User: The target is a bacterial DUF1844 domain-containing protein, or possibly one domain of it: MTDPKSAGANPGGTELPGIDFSTLVLSLATSAMVHMGLVPDPEGGAAEKNLALAHQTIDTLEMLHAKTRGNLSDDETKLLQSVLYELRMSYVKARESKPA

The starting antibody Fv is: VH: EVQLVESGAEVKKPGASVKVSCKASGYTFTDYYMHWVRQAPGQRLEWMGWILIAINVKKYSQKFQDRVTITRDTSASTAYMELSSLRSEDTAIYYCARQKMSTSSSFVPGYNQYIDYWGQGTLVTVSS VL: QSALTQPASVSGSPGQSITISCTGTSSDIGGGGSVSWFQQHPGKAPKLMLYDVSKRASGVSSRFSGSKSGNTASLTISGLQAEDEADYYCSSLGPNLRFVFGGGTKLTVL

Here is the predicted structure of the unmutated complex.
Amino acid sequence: MTDPKSAGANPGGTELPGIDFSTLVLSLATSAMVHMGLVPDPEGGAAEKNLALAHQTIDTLEMLHAKTRGNLSDDETKLLQSVLYELRMSYVKARESKPA
Amino acid sequence: EVQLVESGAEVKKPGASVKVSCKASGYTFTDYYMHWVRQAPGQRLEWMGWILIAINVKKYSQKFQDRVTITRDTSASTAYMELSSLRSEDTAIYYCARQKMSTSSSFVPGYNQYIDYWGQGTLVTVSS
Amino acid sequence: QSALTQPASVSGSPGQSITISCTGTSSDIGGGGSVSWFQQHPGKAPKLMLYDVSKRASGVSSRFSGSKSGNTASLTISGLQAEDEADYYCSSLGPNLRFVFGGGTKLTVL
Repeated sequence: MTDPKSAGANPGGTELPGIDFSTLVLSLATSAMVHMGLVPDPEGGAAEKNLALAHQTIDTLEMLHAKTRGNLSDDETKLLQSVLYELRMSYVKARESKPA
Repeated sequence: EVQLVESGAEVKKPGASVKVSCKASGYTFTDYYMHWVRQAPGQRLEWMGWILIAINVKKYSQKFQDRVTITRDTSASTAYMELSSLRSEDTAIYYCARQKMSTSSSFVPGYNQYIDYWGQGTLVTVSS
Repeated sequence: QSALTQPASVSGSPGQSITISCTGTSSDIGGGGSVSWFQQHPGKAPKLMLYDVSKRASGVSSRFSGSKSGNTASLTISGLQAEDEADYYCSSLGPNLRFVFGGGTKLTVL
């Protein structure tokens, strides 16, 4: 019987990385950074800056913070809190910048 | 060409602190995580922590979290690792190493999570 | 800290193939984790050879190949050459994007 974590039993097939909460948080943080124009979209193409989408992504992380209260490890809690703090600070700076 | 150039060797006494720098060139510094990894003589590689350069988010190994501080200066394209309360066991080569960020275009995080370039290493010797 | 298990040493003659194993758990290697292999010559920084289990880094000879089955990843070097004599480390991502390293394997080319 193959369990969900035994993907390695199919060595010729495509395996996707396992996911954990910290990886999800950092992936969403990357998306927010792309929408703020801080980094290019790693999947290519010219990413258009979109502060409304950045804000929505930060709101998603805030919602996850609320929904996971009391259910995260100390490491997960520290990561999510620091990501939220830094993304909020970056968002404020991006909103205050004038177009050149 | 990508380069990670670390500061020169250091000799320290027990109880002191050391701050190693890692200057990046040949790529966009803010597009990457920077890891710090050390190797004591004859020992395995030991992960110390990372910093997500663009937004200054950090994670430390539990072993080092009370003594290590990782920082960066984006205007200088330079990352730093400071280790305090040095002991003789901290004698090691300290490496910076970069990792490309992952995308989250779906619920599946990016696949290519690996260290691709290392600095030349900084020998820190802790002796009385 | 979790660690990945590698044999302390392996050896082979020029022209032979050898395999270095790297065994972890379902949470690091077995769970679809990204496995990397690094080569380290004495006094030098580690060099990335393989990533994502089997993908070769730029400029790495096709003599280097990788695979994974269950909780064990493998590095195979075919057509051994004297320059392949080095220490080899595997790594994977653990929780919180923490890299976990193997203890290293000294490859001797006889």

Where do they meet?

Model: The site combines helical target residues, including S22, L26, T30, M33, D75, V83 and L87, with loops around P17 and P40. CDR-H2 and CDR-L3 lie against the helices, while CDR-H3 reaches both loops. Numbering is sequential along each chain, and residues without a VH or VL label are the target's. Every structure and effect on binding here is a computer prediction, not a measurement.

User: What does VH G110A do in CDR-H3?

Model: It is superior to the start by the score and becomes the best design so far. Glycine and alanine both just graze P17, so contacts don't explain the gain. Alanine may stiffen the loop.

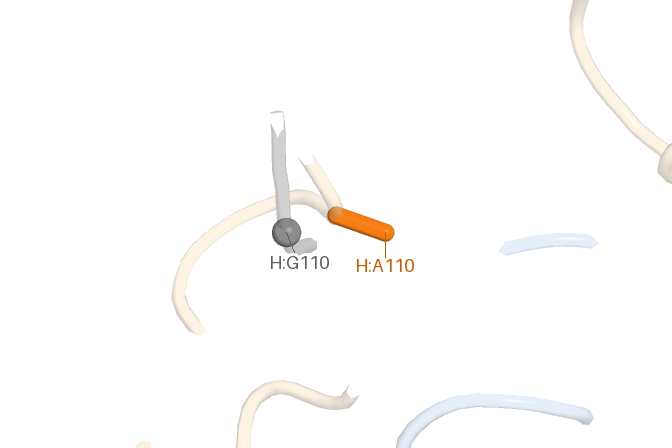
VH G110A has no target residue near enough to draw; close-ups show old side chains in gray, new ones in orange and target residues in blue. Throughout, dashed lines are the polar contacts of just the one model drawn; the text goes by what most predictions agree on, which may be fewer bonds.

User: And VL G32M, in CDR-L1?

Model: The score rates it inferior, so glycine stays. Methionine presses against E15, L16 and P17, where glycine only brushes the last two, but VH K59 loses its salt bridge to D75. The added bulk may nudge the Fv out of place.

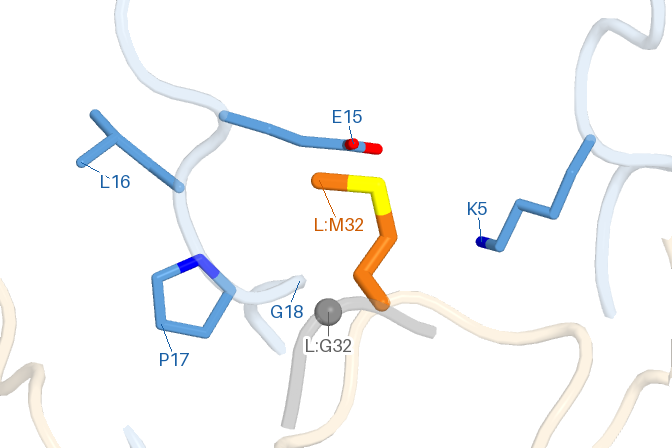
VL G32M with target E15, L16, P17 and G18.

User: How about VH V57Y in CDR-H2 with VH S105Y in CDR-H3?

Model: The pair is far inferior and is dropped. VH V57 rests on S82, V83 and E86, and VH S105 skims D41, but with the tyrosines no reliable arrangement emerges. A ring may not fit where valine does, though neither mutation can be blamed individually.

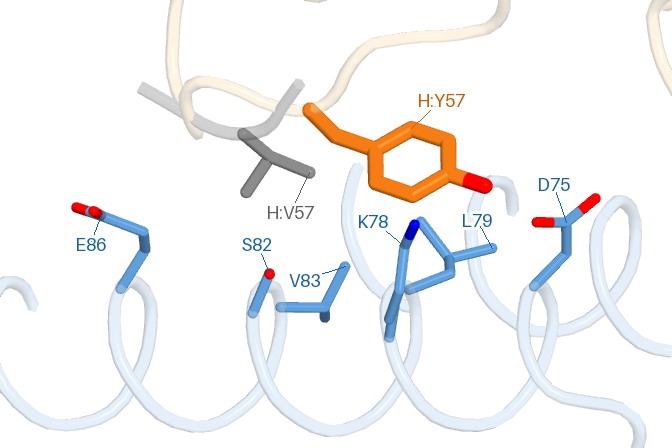
VH V57Y with target L79, S82, V83 and E86.

User: What about VL G31S, in CDR-L1?

Model: The score is about level, and glycine remains. Its backbone hydrogen bond with G18 gives way to faint contact with L16, P17 and G18, which suggests the bond is dispensable.

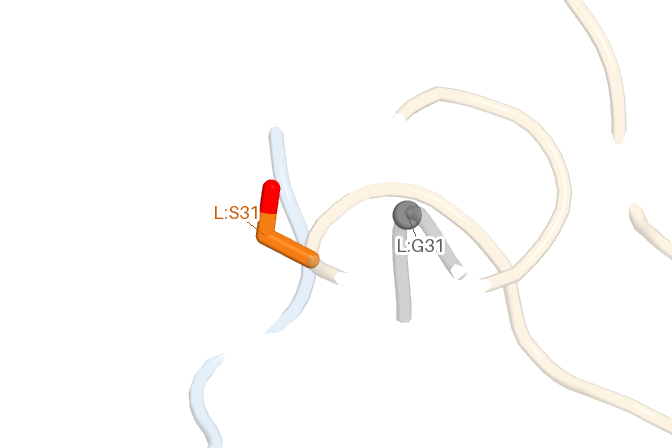
VL G31S, with no target residue close enough to show.

User: Suppose CDR-H3 takes VH F107Y and VH Y111R.

Model: This step is superior by the score, and both mutations carry forward. VH 107 shifts its light touch from L24 to S27, while arginine keeps the old tyrosine's packing on P17 but not L16. Elsewhere, VH Y33 meets L26, VL L97 meets S22, and VL N96 gains a backbone hydrogen bond to D20. VH I55 leaves E86, and the VH K59 bridge to D75 goes. The gain may come from this resettling, and neither mutation can claim it alone.

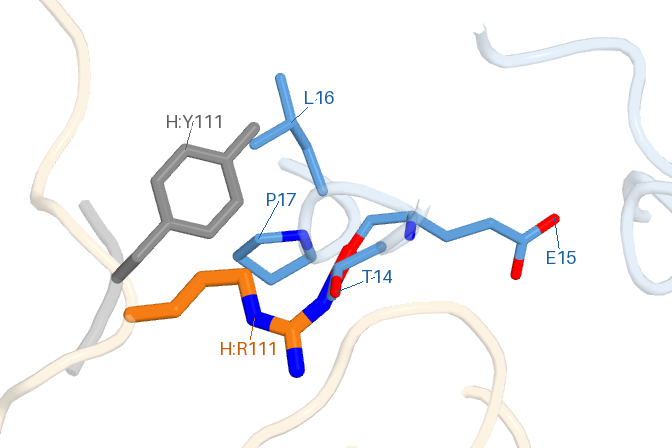
VH Y111R with target E15, L16 and P17.

User: What if those positions become VH Y107I and VH R111Y?

Model: That is inferior to the best design so far, which stands. Isoleucine grazes I19 instead of S27, and tyrosine has less hold on P17 than arginine. VH S104 gains T30, but VH T103 loses P42 and VL L97 loses S22. The looser packing could account for it, with either mutation responsible.

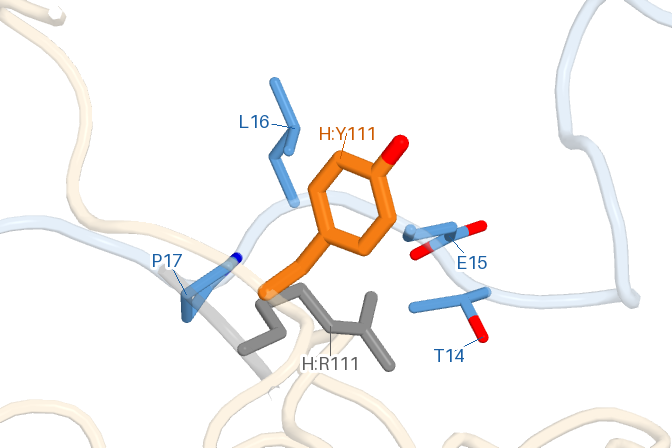
VH R111Y with target E15, L16 and P17.

User: And VH R111I alone?

Model: By the score it is inferior, so arginine stays. Both side chains lie on P17, but the Fv shifts: VH I55 regains E86, and the best design's salt bridge from VL R98 to D75 breaks. Arginine's length or charge may help position the Fv near this acidic loop.

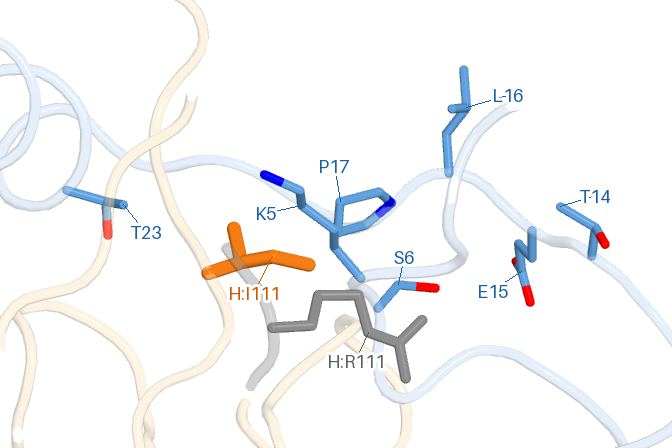
VH R111I with target E15, L16, P17 and T23.

User: How does VL L97N fare in CDR-L3?

Model: It comes out inferior and is discarded. Leucine covers S22, T23 and L26, whereas polar asparagine hardly reaches L26. Also lost are VH Y33 on L26, the VL N96 backbone bond to D20 and the VL R98 bridge to D75. A nonpolar side chain here seems to anchor its surroundings.

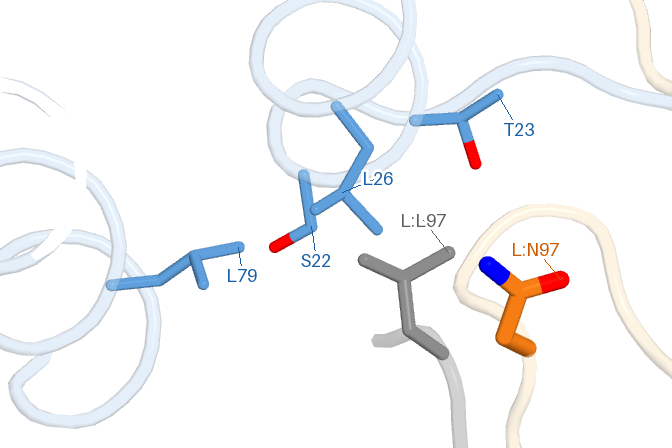
VL L97N with target S22, T23, L26 and L79.

User: What happens with VH M101I and VH Y114P, both in CDR-H3?

Model: Together they are superior by the score, giving a new best design so far. Methionine lies on M33 and V39, while the shorter, branched isoleucine settles on T30. VH 114 has no lasting target contact either way, though proline could restrain the loop. Their contributions can't be separated.

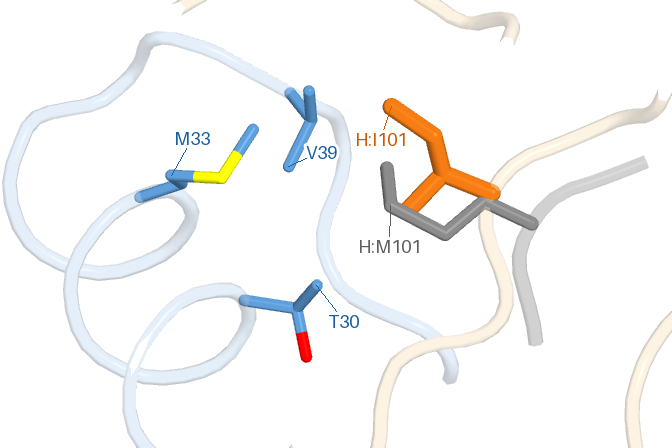
VH M101I with target T30, M33 and V39.

User: Does VL S26T in CDR-L1 matter?

Model: It is essentially tied and isn't kept. Serine has no consistent contact, and threonine only brushes P4 and K5 in the target's N-terminal tail, probably too lightly to count.

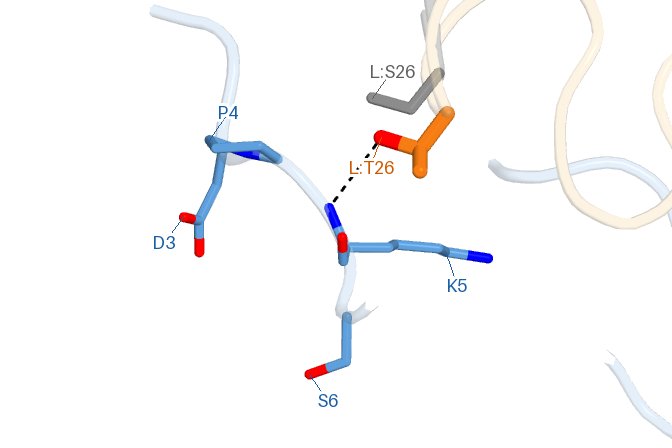
VL S26T with target D3, P4, K5 and S6.

User: What of VH I55W, in CDR-H2?

Model: The score puts it far inferior, so isoleucine stays. Isoleucine sits on hydrophobic M33 and L87. Tryptophan keeps both, adds A29, M36, L38 and E86, and hydrogen-bonds to S90. VH W50 gains L26, VH V108 gains T23 and VL N96 bonds to D75, while VH V57 loses E86. These mostly added contacts don't explain the drop, though the large ring may wedge awkwardly between the helices.

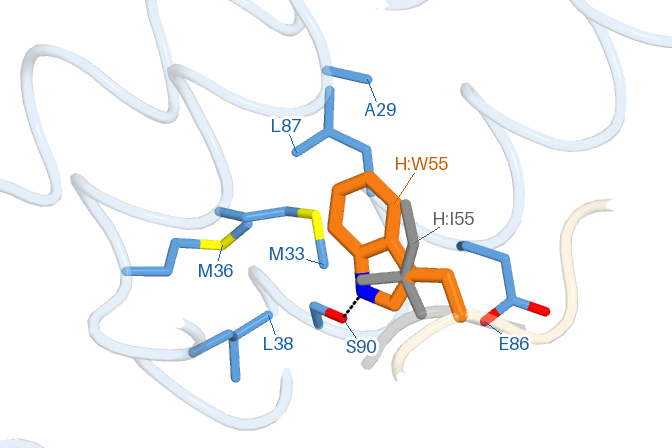
VH I55W with target M33, L38, E86, L87 and S90.

User: And VL S26G with VL G31F, in CDR-L1?

Model: They make no real difference to the score, and neither is retained. VL 26 stays clear of the target. VL G31 now only grazes E15, whereas phenylalanine lies along G18, I19 and D20 and restores the backbone bond to G18. Framework VL K68 also gains a salt bridge to E15. Extra grip on this loop seems to add little.

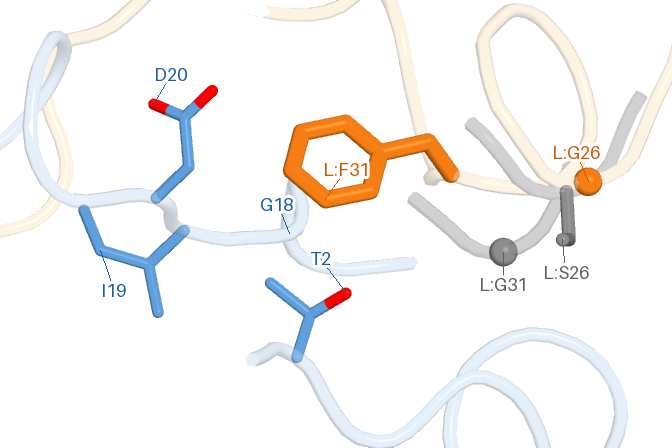
VL G31F and VL S26G with target G18, I19 and D20, the old binder overlaid on the new pose.

User: How do VH L52F in CDR-H2 and VH S105R in CDR-H3 compare?

Model: They prove inferior by the score and are left out. Phenylalanine adds L26 to leucine's M33 contact. Where serine skims P42, arginine lies against V34, D41 and P42, hydrogen-bonds to H35 and forms a salt bridge with D41. VH T103 gains V39, but VH I101 loses T30. That loss may outweigh the additions, and either mutation could cause it.

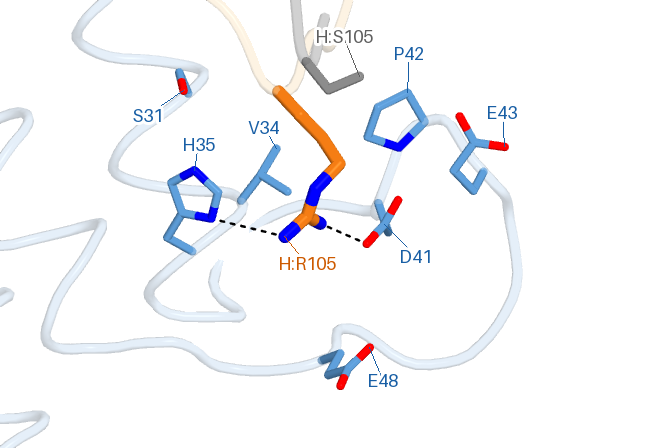
VH S105R with target V34, H35, D41 and P42.

User: What about VL S26K?

Model: The score barely moves, so serine remains. Neither residue holds on to the target, and the added charge apparently finds no partner.

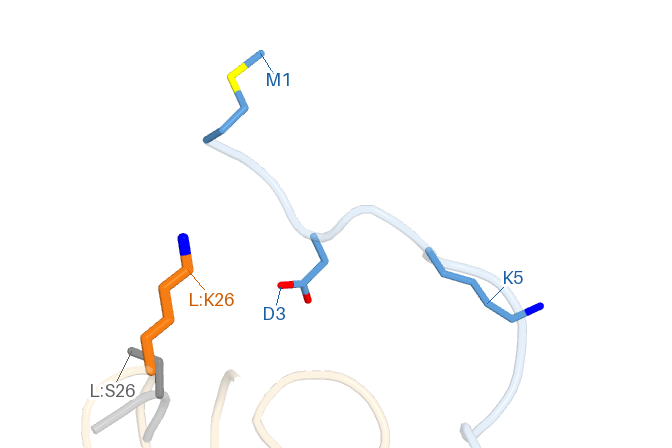
VL S26K with target M1, D3 and K5.

User: And VL S26R with VL G30N, also in CDR-L1?

Model: This step is on a par with the best design so far and isn't adopted. Both positions go from no stable contact to grazing E15, consistent with a tolerant edge of the interface.

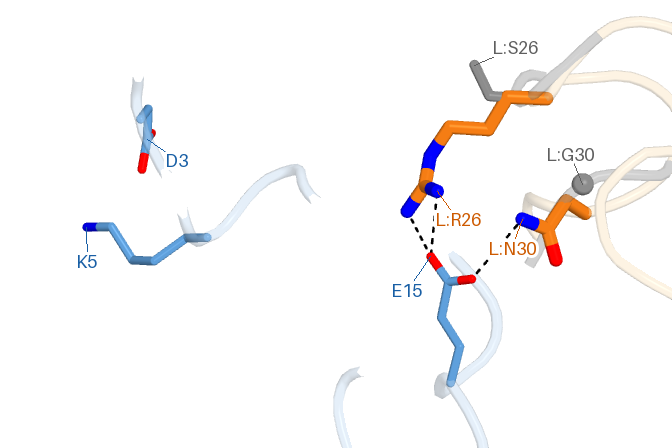
VL G30N and VL S26R with target D3, K5 and E15.

User: What comes of VH S104N in CDR-H3 with VL L97V in CDR-L3?

Model: The result is neither superior nor inferior, so both are set aside. Asparagine keeps serine's faint contact with P42 but not S31. Valine, like leucine, packs against S22 and L26, and VH W50 gains L26. In this pairing, a smaller nonpolar residue appears sufficient at VL 97.

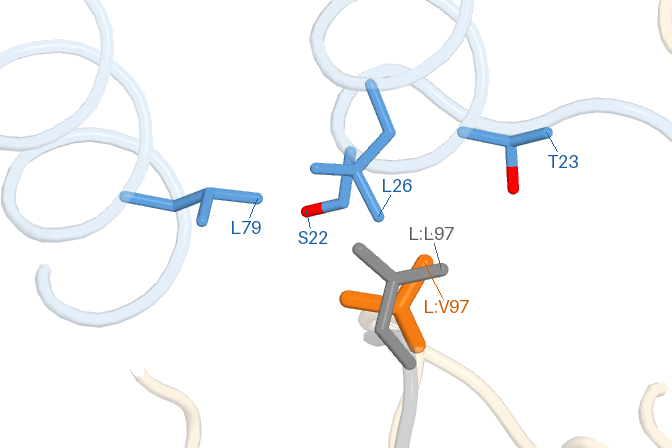
VL L97V with target S22, T23, L26 and L79.

User: Which design is best overall?

Model: The one carrying VH M101I, F107Y, G110A, Y111R and Y114P, with VL unchanged. It is far superior to the start by the score, and its predicted interface is confident: VH: EVQLVESGAEVKKPGASVKVSCKASGYTFTDYYMHWVRQAPGQRLEWMGWILIAINVKKYSQKFQDRVTITRDTSASTAYMELSSLRSEDTAIYYCARQKISTSSSYVPARNQPIDYWGQGTLVTVSS VL: QSALTQPASVSGSPGQSITISCTGTSSDIGGGGSVSWFQQHPGKAPKLMLYDVSKRASGVSSRFSGSKSGNTASLTISGLQAEDEADYYCSSLGPNLRFVFGGGTKLTVL

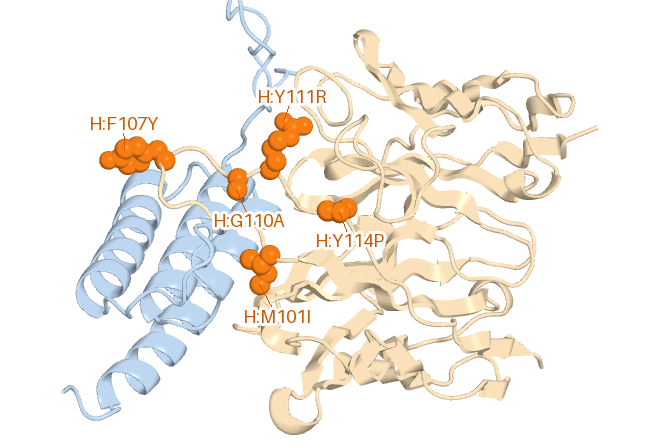
The final complex, with the target pale blue, the Fv pale orange and side chains that differ from the start as orange spheres.

User: So what does this target want from a binder?

Model: The predictions favor moderately sized nonpolar side chains against its helices: VH L52 and I55 on M33, with VH I55 also reaching L87, VH V57 on V83 and E86, VH I101 on T30, and leucine or perhaps valine at VL 97 on S22 and L26. VH P109 covers I19, T23 and S27, VH T103 spans T30, V34 and P42, and VH D31 rests on P40. Polar support comes from VL N96 bonding to D20 and S22, and VL R98 pairing with D75. Near P17, they favor alanine over glycine at VH 110 and arginine over isoleucine at VH 111.

They disfavor tryptophan at VH 55, methionine at VL 32, asparagine at VL 97, and the bulky pairs tried at VH 57 and 105 or VH 52 and 105. The changes at VL 26, 30 and 31 matter little. For predicted binding, preserving the fit on the helices appears to count for more than adding contacts.